Mutating a Minibinder Against an HTH cro/C1-Type Protein

The target is an HTH cro/C1-type domain-containing protein from Actinomycetes.

Target sequence: MPRRERPLDPGDSDLLRFATDLRRLREKAGGPSYRAMATRAHYSAASLSEAAGGRRLPTRSLTLAYVRVCGGNLAEWEQRWRRLVSGACPVRRPCC

Starting binder, the first template: HHHHQEELSEEEVEAIVQDMIEEARYHGLLERPNATYAEHYRFLRRHLLPDIVERIFRRFLRAYRRAVRRHQRQQEEEEEEQ

The two are predicted to dock like this:
Amino acid sequence: MPRRERPLDPGDSDLLRFATDLRRLREKAGGPSYRAMATRAHYSAASLSEAAGGRRLPTRSLTLAYVRVCGGNLAEWEQRWRRLVSGACPVRRPCC
Amino acid sequence: HHHHQEELSEEEVEAIVQDMIEEARYHGLLERPNATYAEHYRFLRRHLLPDIVERIFRRFLRAYRRAVRRHQRQQEEEEEEQ
């Protein structure tokens, strides 16, 4: 039995918007290649590319590394990231 | 501004280790306690530059073992509560 997949359409739409905005941030930074970003981000070019790929939510540290290298607002992006992680939780009674 | 410090702080190292543990959880690796050192190294190298992997490898392995144990206890408790 496969694991329950992520929430369907709403989560996917928000994930795609998150990835699109990461790509826009990179463009605003001058469009550096992912290989050029990797040295400063400490992540591989593949991971950075996947972060903006829109297929899954990147981890917190990867997100912040991407944003930092591109000169984005870390607090704003961390808050956005936290909202997406919370929205991926099933609608159950609070985990607390 | 001139920034001469490009070394990773201990806080940044721990954040990266924590990040890789969450990545391992996403891929179901916490359910696989038998992964070899080579498998762990390849996993980390998919995401991180070589010098970073070398710096964090032992910390990652310790954190991974703790996370596997925590994961197994939570699974057992959840199954008993159902």

All structures and outcomes here are computed predictions rather than measurements.

When the binder's isoleucine 16 is changed to serine, binding should weaken. Ile16, in the first helix, only grazes the target's Tyr43 and Ser61, yet the mutant cannot be placed confidently on the target. So light a contact explains little, though a small polar residue may support the helix less well.

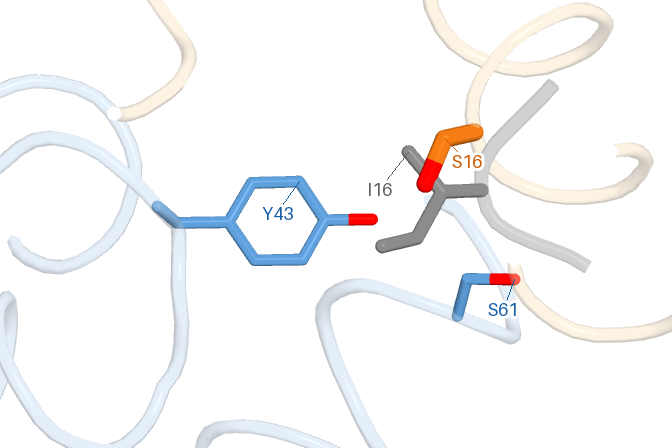
Isoleucine 16 to serine near the target's Tyr43 and Ser61, with the old side chain gray, the new one orange and target residues blue. These views use one predicted model apiece and draw its polar contacts as dashes; the text counts only contacts that most of the models share.

Consider next leucine 48 to histidine, which is predicted to hurt binding greatly. The binder's Leu48 lies in the loop after the second helix and rests against the target's Tyr43. With histidine, no reliable binding mode emerges. A polar ring is probably a poor substitute for a hydrocarbon chain against this aromatic surface.

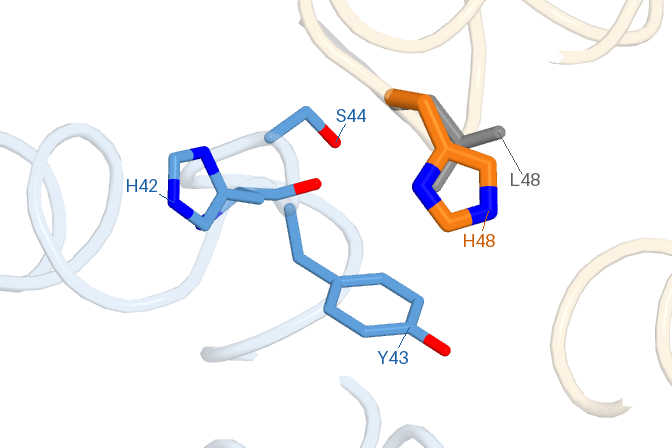
Leucine 48 to histidine, with the target's His42, Tyr43 and Ser44.

Carrying glutamate 23 to lysine, the binder is expected to hold the target far more weakly than the template does. Glu23, in the first helix, forms a salt bridge with the target's Arg56. Lysine reverses the charge, presumably turning attraction into repulsion, and the mutant's placement becomes uncertain.

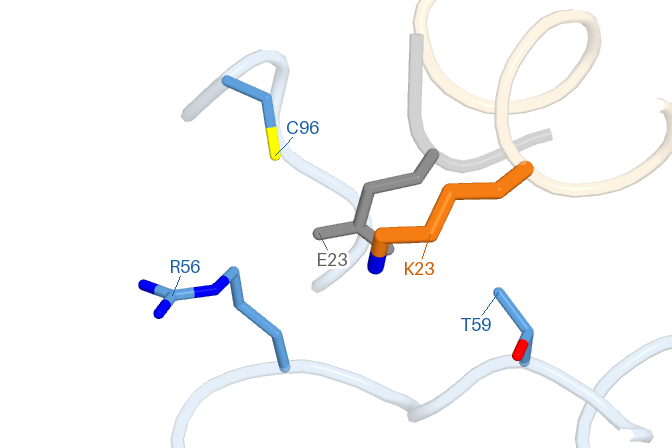
Glutamate 23 to lysine, with the target's Arg56, Thr59 and Cys96.

For leucine 48 to alanine, the prediction is a step back from the template. Again there is no dependable model of the complex. Alanine is nonpolar, but its methyl group is probably too short to cover the target's Tyr43 as leucine does.

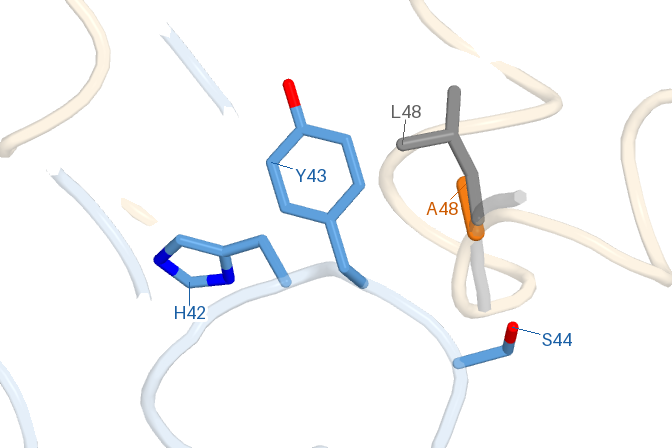
Leucine 48 to alanine, with the target's His42, Tyr43 and Ser44.

Leucine 48 to arginine probably brings a loss in predicted affinity. Arginine has length but ends in a charge, and leucine's packing on the target's Tyr43 gives way to an uncertain arrangement. Together, the substitutions suggest that this site needs both bulk and nonpolar character.

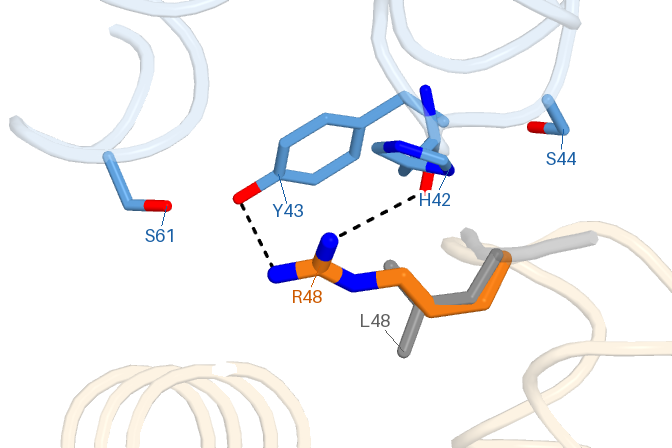
Leucine 48 to arginine, with the target's His42, Tyr43, Ser44 and Ser61.

In silico, histidine 47 to arginine should raise affinity. The binder's His47, at the end of the second helix, makes a backbone-to-backbone hydrogen bond with the target's Ser44 and also bonds to its Ser47. Arg47 keeps the backbone pairing and uses its own main chain to bond to both serine side chains. The benefit may therefore come from a better-seated backbone. This mutant becomes the template.

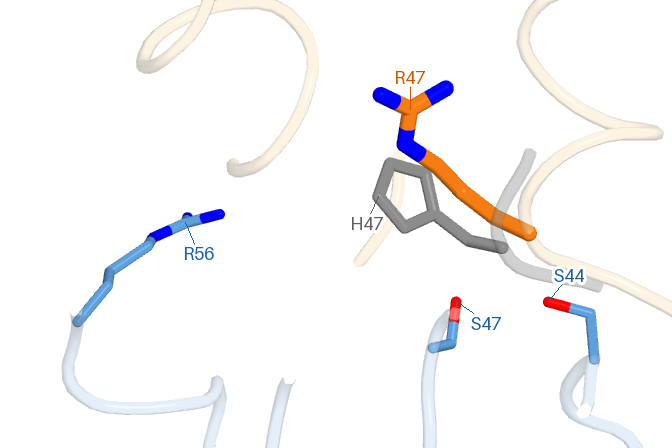
Histidine 47 to arginine, with the target's Ser44, Ser47 and Arg56.

When glutamate 23 is changed to serine, binding should weaken sharply. Serine is short and neutral, so it cannot replace the salt bridge to the target's Arg56, and no convincing complex is found. Removing the negative charge seems costly even without introducing a positive one.

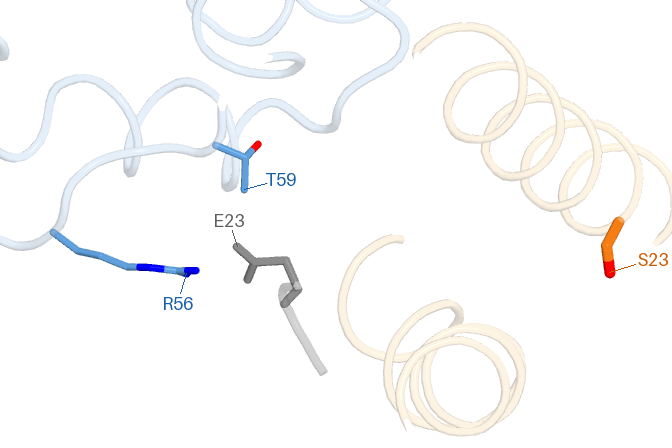
Glutamate 23 to serine, laid onto the template's pose, with the target's Arg56 and Thr59.

Now take tyrosine 26 to arginine, which is predicted to hurt binding. Tyr26, in the binder's first helix, lies against the target's Arg56, and aromatic rings generally suit arginine's flat, charged end. Arg26 instead brings a like charge close to it. New hydrogen bonds to the target's backbone, from Arg26 to Leu57 and from the binder's Asp19 to Ser61, apparently do not compensate in this template.

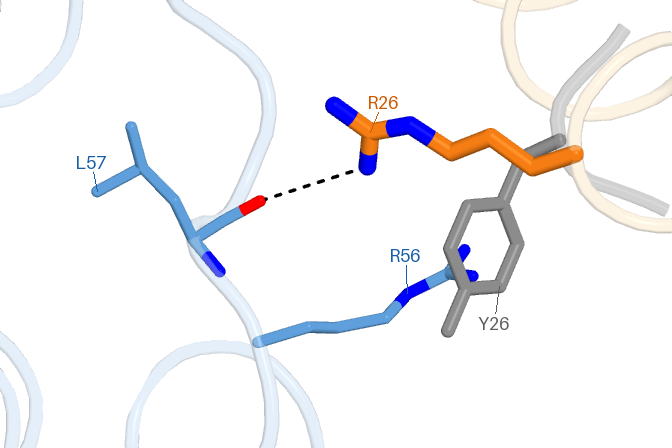
Tyrosine 26 to arginine, with the target's Arg56 and Leu57.

With glutamine 74 to glutamate, the binder forms a stronger modelled interaction than the template. Neither residue, in the third helix, makes a lasting contact with the target, so contacts do not explain the gain. A distant attraction to the arginine-rich target is one possibility. The template now carries Arg47 and Glu74.

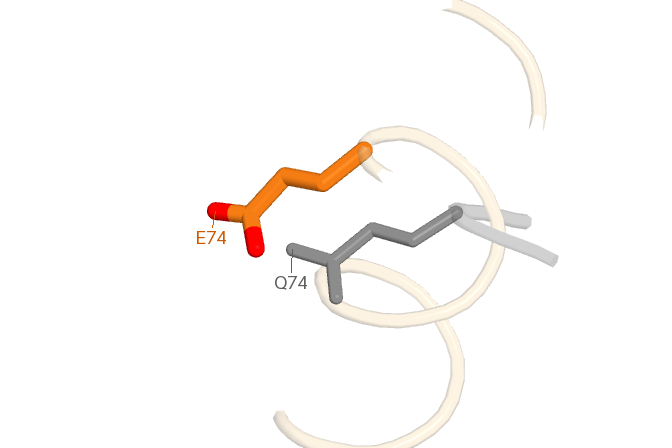
Glutamine 74 to glutamate, with no target residue close enough to draw.

For glycine 28 to tyrosine, the prediction is a large regression. The binder's Gly28 sits in the loop after the first helix and has no steady contact with the target, yet the mutant cannot be positioned reliably. No lost contact accounts for this. The loop may need glycine's flexibility, or lack room for a ring.

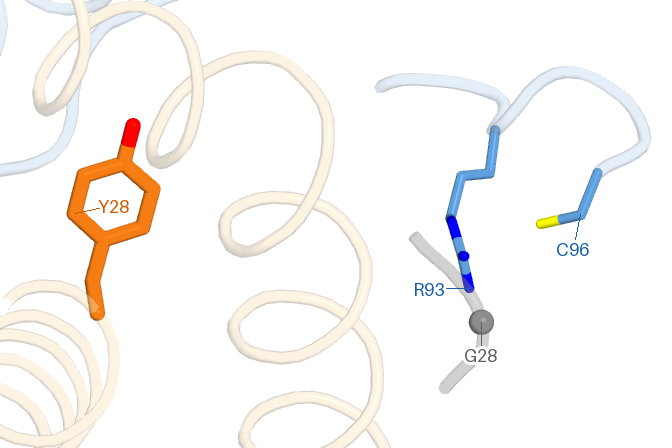
Glycine 28 to tyrosine, laid onto the template's pose, with the target's Arg93 and Cys96.

Glutamate 23 to glutamine probably brings a large loss in predicted affinity. Glutamine has nearly the same shape but no charge, and it leans on the target's Thr59 instead of pairing with Arg56. The binder shifts: its Asp19 loses a hydrogen bond to the backbone of the target's Leu62, its Arg47 loses a main-chain bond to Ser44, and its Leu49 leaves Thr39. The salt bridge thus appears to help align the whole interface.

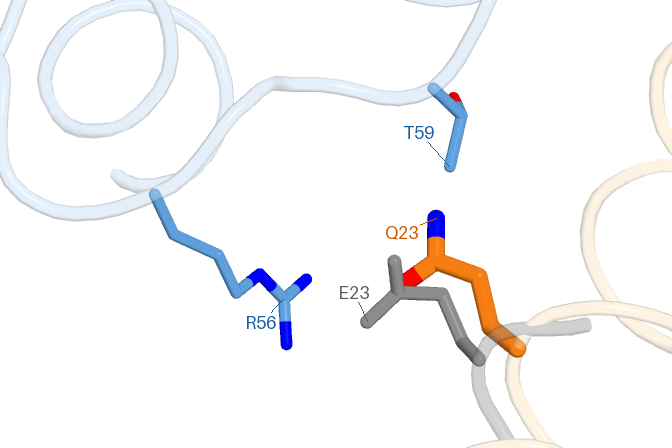
Glutamate 23 to glutamine, with the target's Arg56 and Thr59.

In silico, arginine 47 to methionine should lower affinity greatly. Met47 keeps the backbone pairing with the target's Ser44 and the bond to its Ser47, but no longer bonds to the Ser44 side chain. That small difference hardly explains so large a drop.

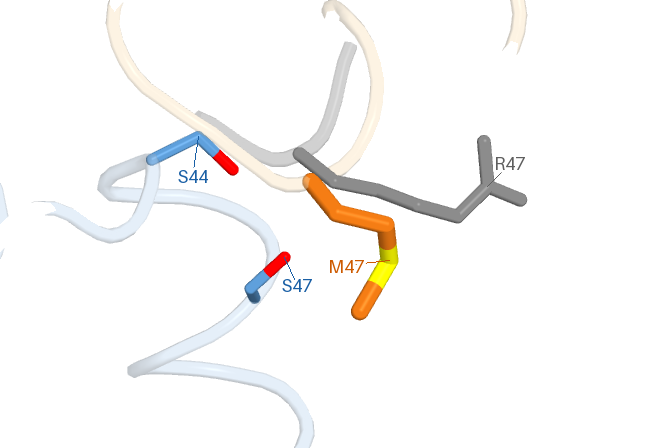
Arginine 47 to methionine, with the target's Ser44 and Ser47.

When leucine 49 is changed to valine, binding should strengthen. The binder's Leu49, in the loop before the third helix, touches the target's Ala38, Thr39 and His42, and pairs backbone to backbone with His42. Valine keeps all of this except the contact with Thr39. No contact is gained, but the compact, branched side chain may fit more neatly or steady the loop. Val49 joins Arg47 and Glu74 in the template.

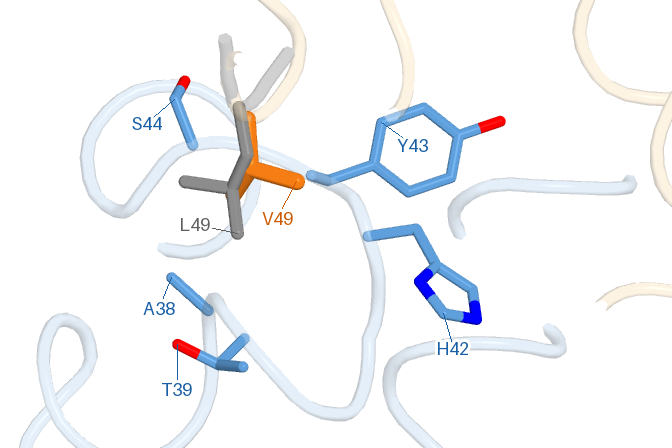
Leucine 49 to valine, with the target's Ala38, Thr39, His42, Tyr43 and Ser44.

Consider tyrosine 26 to arginine again, now on this template: it leaves predicted binding about the same. As before, packing on the target's Arg56 is exchanged for a nearby like charge and a hydrogen bond to the Leu57 backbone. These contacts do not explain why the earlier penalty disappears, but a mutation's effect can depend on its background. The template keeps Tyr26.

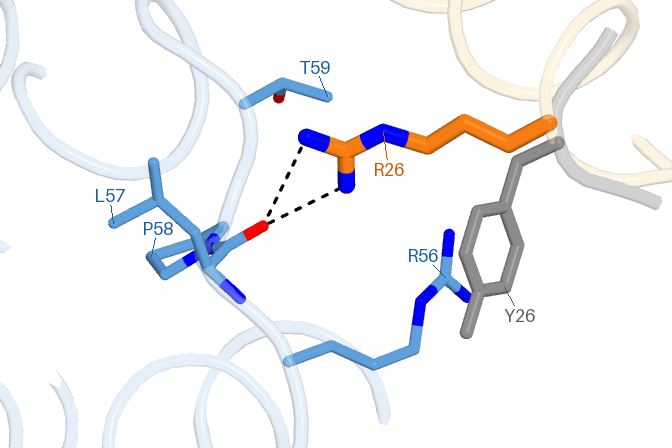
Tyrosine 26 to arginine, with the target's Arg56, Leu57, Pro58 and Thr59.

Carrying tyrosine 37 to aspartate, the binder is expected to bind about as well as the template. This position in the second helix makes no persistent contact with the target in either form. Added negative charge is evidently not a general route to improvement, and the mutation is not kept.

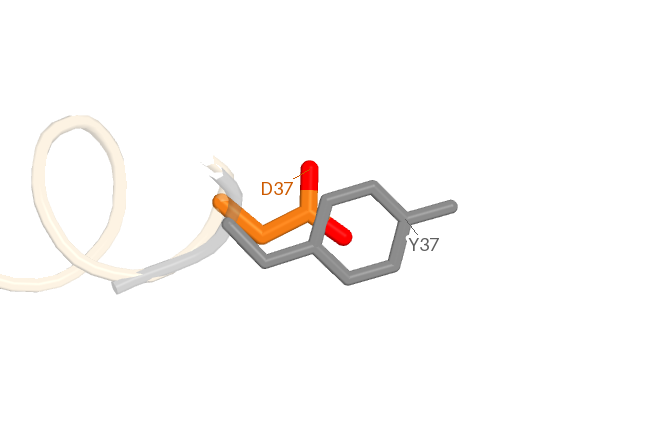
Tyrosine 37 to aspartate, with no target residue close enough to draw.

For arginine 47 to leucine, the prediction is a decline from the template. Leu47 retains all of arginine's main-chain hydrogen bonds to the target's Ser44 and Ser47, so those bonds alone cannot explain the preference for arginine. Since methionine also does worse, a long, charged side chain may suit these polar surroundings better than a nonpolar one.

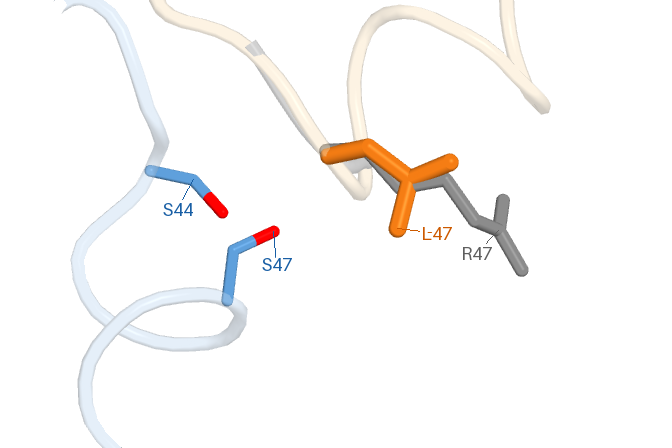
Arginine 47 to leucine, with the target's Ser44 and Ser47.

Glutamate 23 to isoleucine probably brings a steep loss in predicted affinity. The salt bridge to the target's Arg56 disappears, and Ile23 finds no steady contact in its place. Like lysine, serine and glutamine, isoleucine lacks the negative charge this position seems to need.

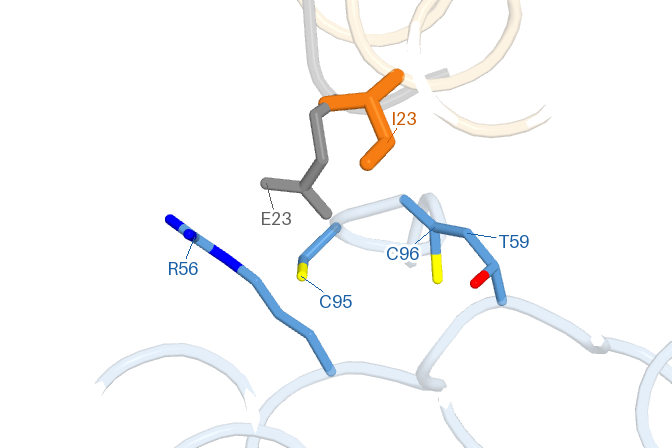
Glutamate 23 to isoleucine, with the target's Arg56, Thr59, Cys95 and Cys96.

The best design combines histidine 47 to arginine, glutamine 74 to glutamate and leucine 49 to valine. Its interface is modelled with confidence, and it is predicted to bind far better than the starting binder.

Final sequence: HHHHQEELSEEEVEAIVQDMIEEARYHGLLERPNATYAEHYRFLRRRLVPDIVERIFRRFLRAYRRAVRRHQREQEEEEEEQ

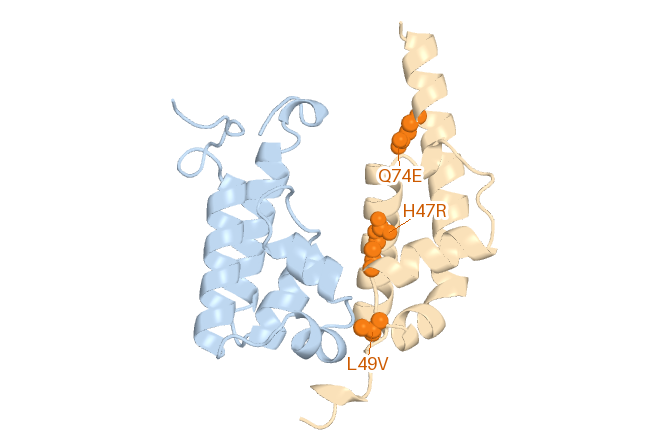
The final complex, with the target pale blue, the binder pale orange and the side chains that differ from the start as orange spheres.

Against this target, the predictions favor a negative charge at binder position 23, facing the target's Arg56, and leucine at 48, against its Tyr43. They favor arginine at 47, where the main chain bonds to the target's Ser44 and Ser47, and a compact valine at 49, against its Ala38 and His42. Tyrosine is the safer choice at 26, and glutamate helps at 74 without direct contact.

The modelled interface also uses binder residues that are never mutated. Leu8 and Ile52 pack on the target's His42, Arg46 bonds through its backbone to the target's Ser44, and Asp19 bonds to the target's Tyr43 and Thr59 and the backbone of its Ser61 and Leu62.

The predictions argue against neutral or positive residues at binder position 23, small or polar ones at 48, nonpolar ones at 47, serine in place of Ile16, and a bulky ring in place of Gly28.